The target is an L,D-TPase catalytic domain-containing protein from Cystobacterineae.

Target sequence: MKTLLACGVLLASLCAHAEDRVAAARKRQTAGLVQTFKAAGLSWPPEELYLRAFKVERELEVWAGRPGQPLVKVRTFPVCAASGDVGPKRAQGDLQVPEGFYTVDLFNPKSAYHLSMRVSYPNALDRKLGAAQPGGDIYIHGDCVSIGCLAIEDGPIEELYVMVSEARARMGRDVPVHLFPRRLDAAGLAALEALSGVTDARKAFWRGLEPGYRLFEESRRPPKVKVDDSASAYVVSPAPQARAR

Starting binder sequence: MDIHLFYDGNTRVLAFRVRTRREAERLARDFRRFLRRQGVRGVLGSRIRRFRDAWDLFVIFRNRSVARRVVRLLPRFLRENPQYARGWRLFIA

The two are predicted to dock like this:
């Protein structure tokens, strides 16, 4: 009798732990996140969120703010593992982290790497410029092993997952994540273009990314991005102006 | 040793973390030689990358079928080459 009750209670407890990873992450992270947002002059949960990653710098930036207003940087996570060098992902098995303009389009609360979120690779431009099999399943995840994902360790991934999932729910749309080879100020772009063996096509691609970096630096608003099929390029324009009044 | 199996489209990648670049290079040669002896085809290549004070070896396989075969052979490889690991776990992404 006592043994069966103990086994029943133990099994129920283990099931609850296994199923509530996201709830546990919220419990651990929310108080600290509320303080981080308050220190930035922002309310919790996030009203708008925007992610940028820089492959050379190994940084993932989190920007937050009120809709239509300039964003403020609330966190920078070190990217502890990424494979590949500068240059976009174009084929399965190339071990490249994508470069371009994406969203977080899926949440995985039961990842082998604790929690993970999918980047929307391949996008329309990647499909046009890439191989017949461009690959996919690009995640931001925990642990520090990756073949083209952004790995940021288990503690940071909990914090990020809570922020992005809460923001997605409040925004009613996918959180944008923009992936750059490096910061694309004038010096950074020149450094990329000076690399040995860089093709004209690669330089043109990076020049197409540059407005996405620059317009955000100037306005602190995520720019609009389209893919021009005829030019096989991104078209990047300023974010819509916030309403006066 | 924690060994990770990743996927990217049809391709599969095993990742090993070792302490030195020289050890990663030896592991790559020994593992490639072992897989050839076992008649495994569809090894596309390998890459070695630094991770902090350690080194990652990535071995790339053509497809899921090749990777399944390689995973079944891992225990034999590690028994024949105990210098790489006494114990190990496989994580599938």
């Amino acid at each position: 009798m006592k043994t069966l009750l103990a086994c029943g209670v133990l099994l129920a407890s283990l099931c609850a732990h296994a199923e509530d990873r996201v709830a546990a992450a919220r419990k651990r992270q929310t108080a600290g996140l509320v303080q981080t947002f308050k220190a930035a002059g922002l309310s919790w949960p996030p009203e708008e969120l925007y992610l940028r990653a820089f492959k050379v710098e190994r940084e993932l930036e989190v920007w937050a703010g009120r809709p239509g207003q300039p964003l403020v940087k609330v966190r920078t996570f070190p990217v502890c593992a990424a494979s590949g060098d500068v240059g976009p992902k174009r084929a399965q098995g190339d071990l490249q982290v994508p470069e371009g303009f994406y969203t977080v389009d899926l949440f995985n609360p039961k990842s082998a790497y604790h929690l993970s979120m999918r980047v929307s690779y391949p996008n329309a431009l990647d499909r046009k410029l890439g191989a017949a099999q461009p690959g996919g399943d690009i995640y931001i995840h925990g642990d520090c092993v990756s073949i083209g994902c952004l790995a940021i360790e288990d503690g940071p991934i909990e914090e990020l997952y809570v922020m992005v999932s809460e923001a997605r729910a409040r925004m009613g749309r996918d959180v944008p994540v923009h992936l750059f080879p490096r910061r694309l100020d004038a010096a950074g772009l020149a450094a990329l273009e000076a690399l040995s063996g860089v093709t004209d096509a690669r330089k043109a691609f990076w020049r197409g990314l540059e407005p996405g970096y620059r317009l955000f630096e100037e306005s602190r608003r995520p720019p609009k991005v389209k893919v021009d099929d005829s030019a096989s390029a991104y078209v990047v324009s300023p974010a819509p102006q916030a309403r006066a009044r | 040793m924690d060994i990770h199996l990743f996927y990217d489209g049809n391709t599969r990648v095993l990742a090993f973390r070792v302490r030195t670049r020289r050890e990663a290079e030896r592991l790559a040669r020994d593992f490639r030689r072992f897989l050839r002896r076992q008649g495994v085809r569809g090894v596309l290549g390998s890459r070695i990358r630094r991770f902090r004070d350690a080194w990652d070896l990535f071995v790339i396989f053509r497809n899921r079928s090749v990777a399944r075969r390689v995973v079944r052979l891992l225990p034999r490889f590690l028994r024949e080459n105990p210098q790489y690991a006494r114990g190990w776990r496989l994580f599938i992404a």

All structures and binding outcomes here are computational predictions, not laboratory measurements.

## Mutant 1

The starting binder, the current lead at the outset, receives H4->Y/R49->S. H4, on strand 1, hydrogen-bonds to target Y113 and rests against both it and V145. R49, on strand 3, only grazes target G84 and D85.

The pair is predicted to impair binding and is dropped. No reliable bound structure emerges, so the new contacts are unknown and neither edit can be singled out.

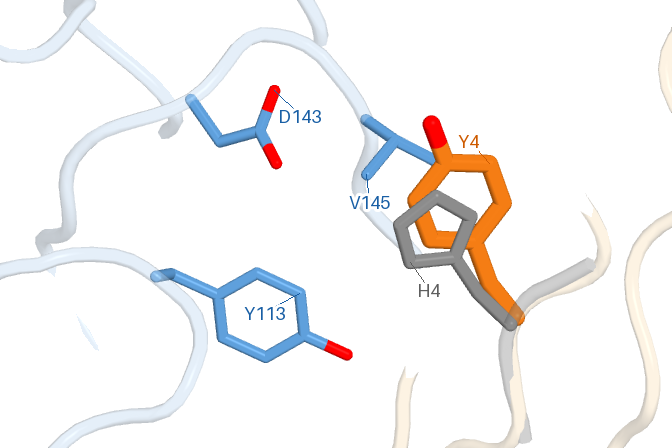
H4->Y beside target Y113, D143 and V145, with the old side chain gray, the new one orange and target residues blue. Each close-up shows one of several predicted models, with close polar atoms joined by dashes; the description keeps to bonds found in a majority of the models.

## Mutant 2

In D8->Y/F51->Y, two binder residues become tyrosine. D8, on strand 1, forms a salt bridge with target K89, touches Q92 and hydrogen-bonds to the G93 and G136 backbones, though it lies near the like-charged D94. F51, on strand 3, covers target C80, A81 and C144.

Predicted affinity decreases sharply, and the binder's placement becomes uncertain. A bulky, neutral ring probably cannot reproduce the aspartate's polar network, although the hydroxyl added at position 51 may also contribute.

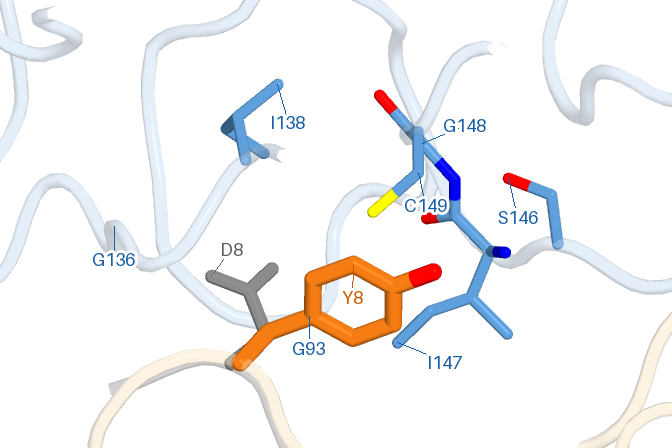
D8->Y laid onto the earlier pose, near target G93, G136, S146 and I147.

## Mutant 3

H4->Y is now made alone, replacing the histidine that hydrogen-bonds to target Y113 and contacts V145.

The edit is disfavored by the calculation, which yields no dependable complex. Here the loss belongs to position 4. Tyrosine is also aromatic and polar, but its greater reach may misplace the hydrogen-bonding group.

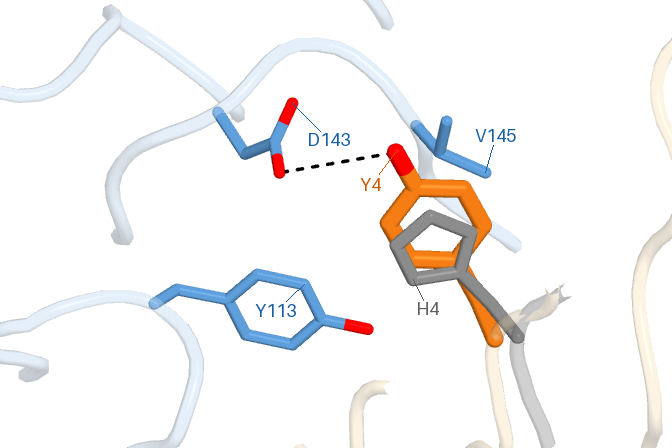
H4->Y with target Y113, D143 and V145.

## Mutant 4

F6->Y/D8->R alters two positions on binder strand 1. F6 sits against target Y113, V145, S146 and I147, while D8 pairs with target K89.

The predicted effect is strongly negative, and the binding mode is unresolved. Reversing the charge beside a lysine plausibly turns attraction into repulsion. Any cost of adding a hydroxyl at the largely nonpolar contact of position 6 cannot be separated from that.

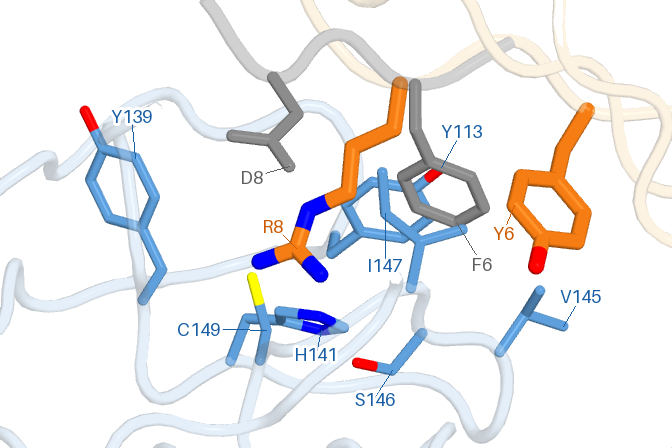
F6->Y/D8->R superimposed on the earlier pose, with target Y113, H141, V145 and I147.

## Mutant 5

H4->V/G9->Q replaces the histidine facing target Y113 and V145, along with a loop glycine that brushes target Q92, G135 and G136.

These edits are predicted to impair binding severely, leaving no trustworthy structure to inspect. Valine's side chain cannot hydrogen-bond, and glutamine may crowd the loop or resist a backbone shape open to glycine. Either could account for the result.

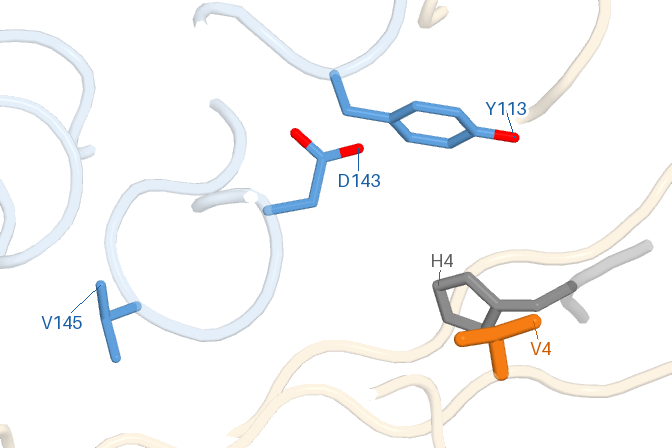
H4->V near target Y113, D143 and V145.

## Mutant 6

R49->Q places a shorter, neutral side chain on binder strand 3, where arginine makes only glancing contact with target G84 and D85.

Predicted affinity increases, and this mutant becomes the current lead. Q49 hydrogen-bonds to the backbone of target A82 and G84 and leans on S83, while binder F51 loses contact with target C80. The amide appears better matched to this loop's exposed backbone than the long arginine.

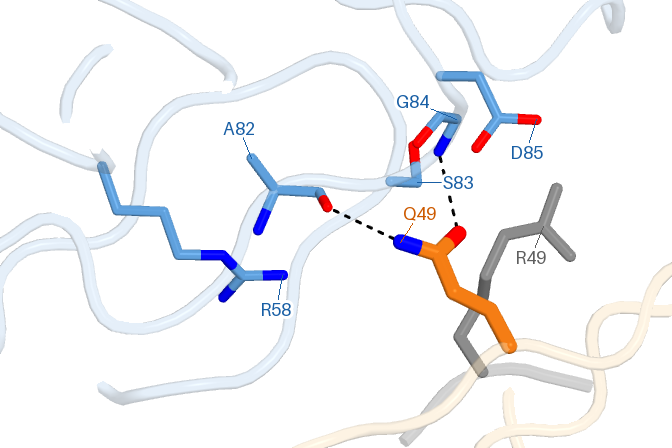
R49->Q with target A82, S83, G84 and D85.

## Mutant 7

N10->R/F91->K introduces two positive charges. Loop residue N10 hydrogen-bonds through its backbone to target Q92, whereas F91, on strand 5, has no persistent contact with the target.

The calculation strongly disfavors the pair and cannot place the binder reliably. The old contacts explain little, since a backbone bond needs no particular side chain. A disturbance of the binder's own loop or fold is one possibility.

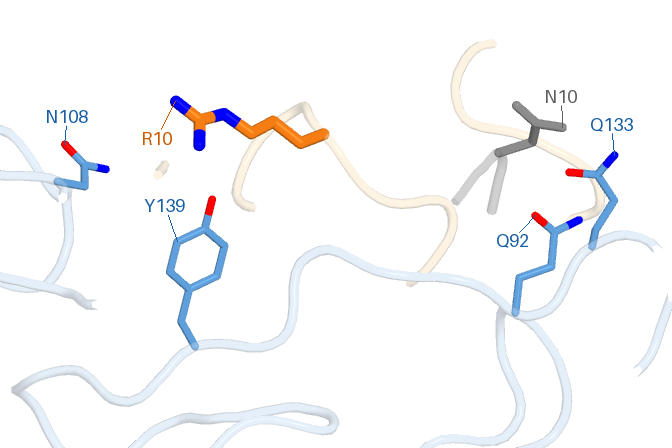
N10->R laid onto the earlier pose, with target Q92, N108, Q133 and Y139.

## Mutant 8

F6->L/R47->M removes the ring that meets target Y113 and V145 through I147, together with a strand 3 arginine. In the current lead, that arginine forms a salt bridge with target D85 and touches G84 and L95.

Predicted affinity decreases greatly, with no well-defined complex. Methionine cannot keep the salt bridge, and leucine may cover less of the nonpolar patch, but their shares of the loss are unknown.

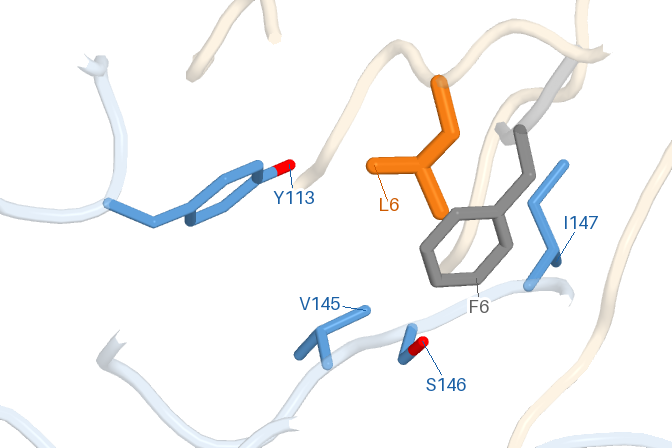
F6->L against target Y113, V145, S146 and I147.

## Mutant 9

Y7->R/V13->T changes binder strands 1 and 2. Y7 lies against target D137, and V13 against target L95 and I147.

The combination is predicted to improve binding, and both edits join Q49 in the current lead. R7 stays against target D137 and adds a salt bridge to it, while T13 keeps target I147 but gives up L95. The new charge pair is the likelier source of the gain, though neither edit is tested alone.

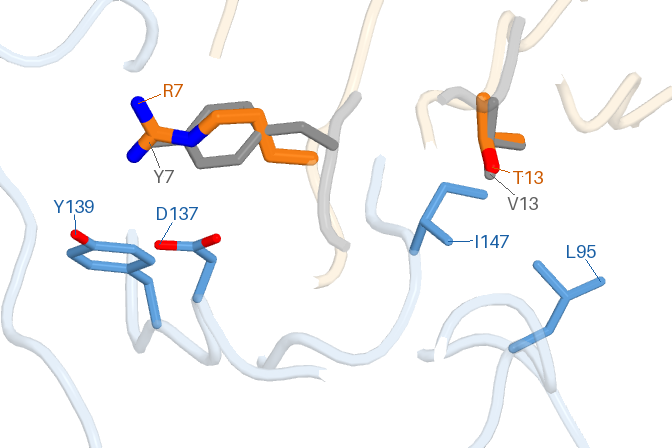
Y7->R/V13->T with target L95, D137, Y139 and I147.

## Mutant 10

H4->Y/F58->Y revisits the hydrogen-bond partner of target Y113 and adds a hydroxyl to F58, which reaches from strand 4 to target S83, L95 and I147.

The predicted effect is negative. Both tyrosines keep their predecessors' packing partners, but position 4 no longer hydrogen-bonds to target Y113. That loss is a plausible cause, consistent with mutant 3, and the effect of Y58 itself remains unclear.

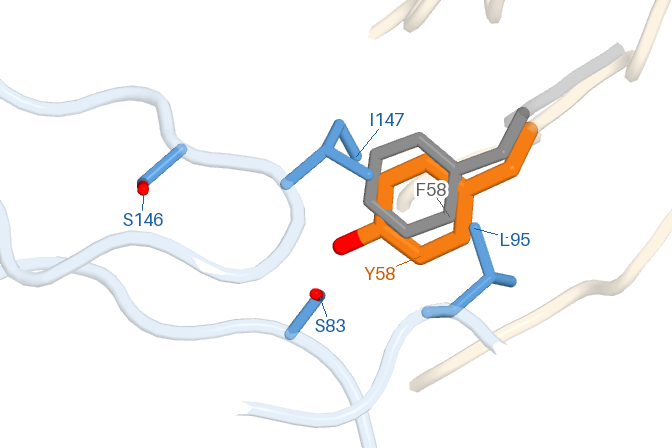
F58->Y beside target S83, L95, S146 and I147.

## Mutant 11

F6->M/A15->V edits two binder residues facing the same target loop. F6 contacts target Y113, V145, S146 and I147, and A15, on strand 2, scarcely reaches target V145 and I147.

Predicted affinity increases greatly, and both edits pass into the current lead. M6 retains the ring's partners, and V15 settles against target V145. Elsewhere, the backbone of binder G9 gains a hydrogen bond to target D137, and binder F51 regains target C80. Flexible methionine and a larger neighbor may together let the sheet fit more closely, so the credit goes to the pair.

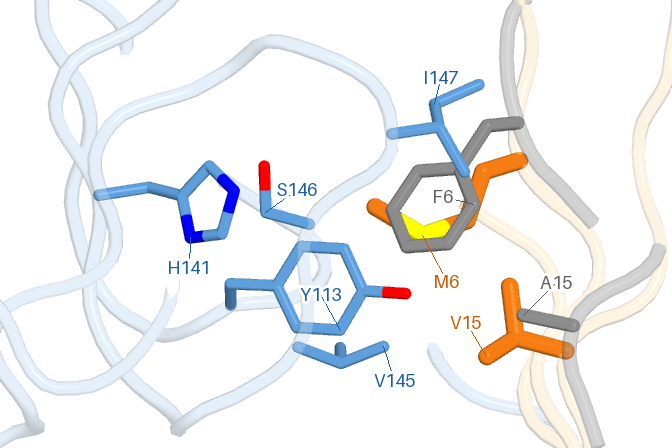
F6->M/A15->V with target Y113, V145, S146 and I147.

## Mutant 12

H4->R/T13->I replaces the histidine at target Y113 and V145 and the threonine touching target I147.

The pair is strongly disfavored by the calculation. R4 keeps target V145 and forms a salt bridge with D143 but leaves Y113, while I13 adds no partner. Binder R52 gains a salt bridge to target E153, and binder G9 loses its bond to target D137. The new charge pairs apparently do not make up for the lost contacts.

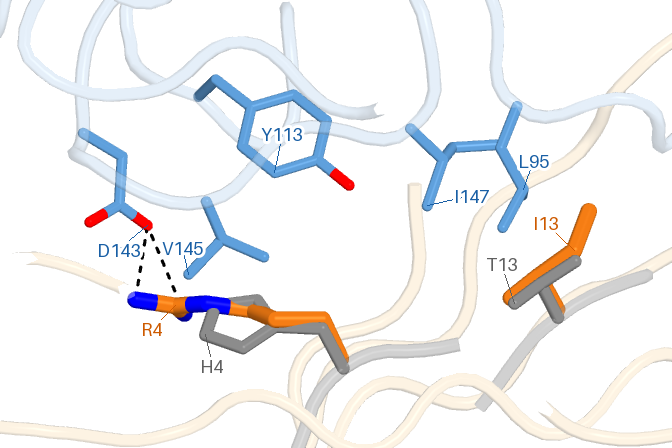
H4->R/T13->I among target Y113, D143, V145 and I147.

## Mutant 13

M6->L/Q49->E introduces a branch at one site and a charge at another. M6 spans target Y113 and V145 through I147. Q49 now lies along target S83 and G84, hydrogen-bonding to the latter's backbone.

The edits are predicted to impair binding substantially. L6 loses target V145, and E49 keeps its hydrogen bond but not its packing. Binder G9 releases target D137, although binder R47 gains a bond to the backbone of target D94. Leucine may fit poorly, as suspected in mutant 8, and glutamate may be unwelcome near target D85.

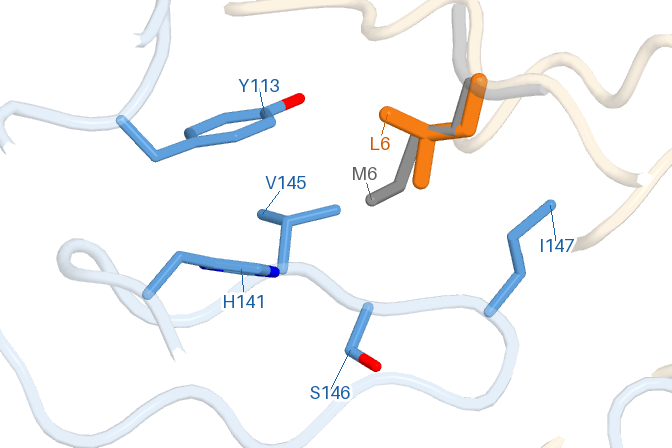
M6->L near target Y113, V145, S146 and I147.

## Mutant 14

L90->Y changes a residue on binder strand 5 that makes no lasting contact with the target.

The predicted effect is large and negative. Y90 does not engage the target steadily either, so the interface contacts offer no explanation. The larger, more polar side chain might disrupt the binder's own packing.

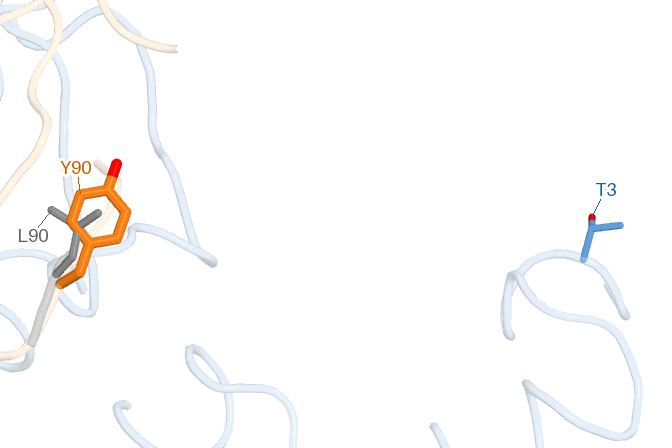
L90->Y with target T3.

## Mutant 15

H4->D/R17->K exchanges the histidine beside target Y113 and V145 for an acid and shortens R17, a strand 2 residue that hydrogen-bonds to the backbone of target C144.

Predicted affinity decreases steeply. D4 hydrogen-bonds to target Y113, touches V145 and forms a salt bridge with K2, but no longer packs against Y113. K17 hardly reaches target C144. Binder R7 and G9 lose their packing and hydrogen bond, respectively, with target D137, while binder T11 and R52 gain target G93 and E153. Losing the histidine ring, the arginine's hydrogen bond or both probably outweighs these additions.

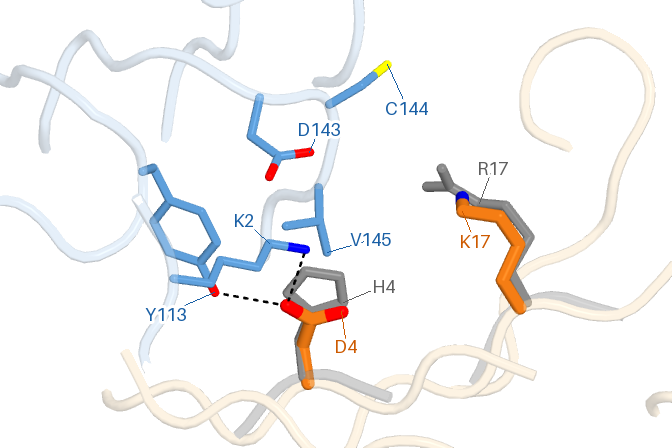
H4->D/R17->K with target K2, Y113, C144 and V145.

## Mutant 16

D8->R/A93->R puts arginine in place of the aspartate that links target K89, G93 and G136, and of the binder's terminal alanine, which touches target Y113.

The calculation heavily disfavors this mutant and gives no credible bound arrangement. As in mutants 2 and 4, loss of the aspartate's network is a likely cause, though crowding at the terminus may add to it.

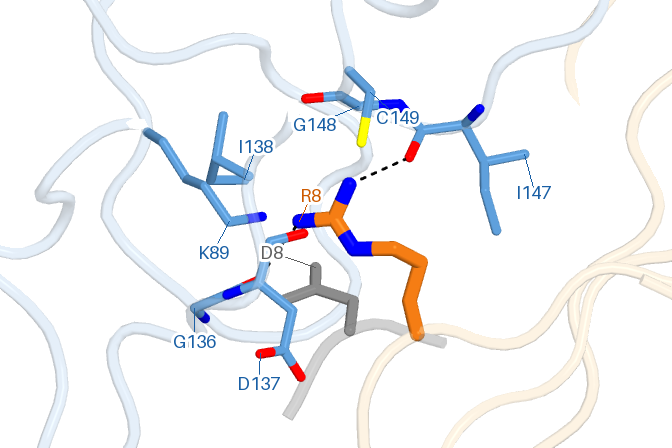
D8->R near target K89, G136, D137 and I147.

## Mutant 17

F58->V shrinks the strand 4 side chain that lies across target S83, L95 and I147.

This single edit is predicted to impair binding severely. V58 reaches only target L95. Binder H4 also loses its packing against target Y113, and binder Q49 its bond to target G84, while binder R52 and I60 gain contacts with target E153 and G93. The large ring seems to fill the space between target loops and to steady contacts farther away.

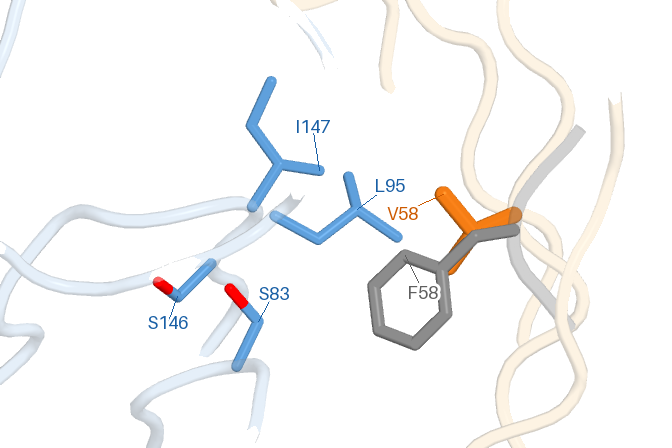
F58->V with target S83, L95, S146 and I147.

## Final design

Mutant 11 is the best design overall, carrying F6->M/Y7->R/V13->T/A15->V/R49->Q relative to the start. Its predicted affinity is far higher than the starting binder's, and its interface is modelled with confidence.

Final binder sequence: MDIHLMRDGNTRTLVFRVRTRREAERLARDFRRFLRRQGVRGVLGSRIQRFRDAWDLFVIFRNRSVARRVVRLLPRFLRENPQYARGWRLFIA

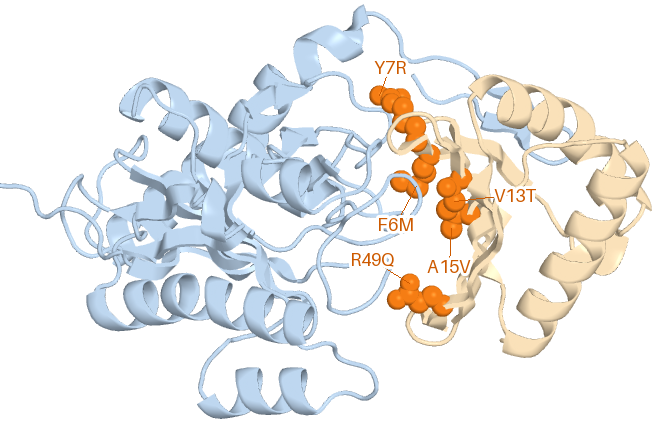
The final complex, with the target pale blue, the binder pale orange and the side chains that differ from the start as orange spheres.

## What the predictions favor

The predictions favor a binder sheet that covers target L95, Y113, V145 and I147 with well-fitted nonpolar side chains. Binder position 58 prefers a large phenylalanine ring to valine, and flexible M6 is favored together with V15. Binder T13 and I60 extend this surface, while F51 covers target C80, A81 and C144.

Around that patch, the favored polar residues often engage the target's backbone. Binder D8 offers a short acid to target K89, G93 and G136, binder Q49 a neutral amide to target G84, and binder R17 a long hydrogen-bond donor to target C144. Binder arginines 7 and 47 pair with target D137 and D85. At position 4, only histidine among the residues tried is seen both to pack against target Y113 and to hydrogen-bond to it.

Single edits argue against tyrosine at binder positions 4 and 90 and valine at 58. Paired edits argue, less directly, against replacing D8, placing leucine at 6 or an acid at 49, and enlarging loop residues 9 and 10. Extra salt bridges bring no net predicted benefit in mutants that also give up close packing and backbone hydrogen bonds.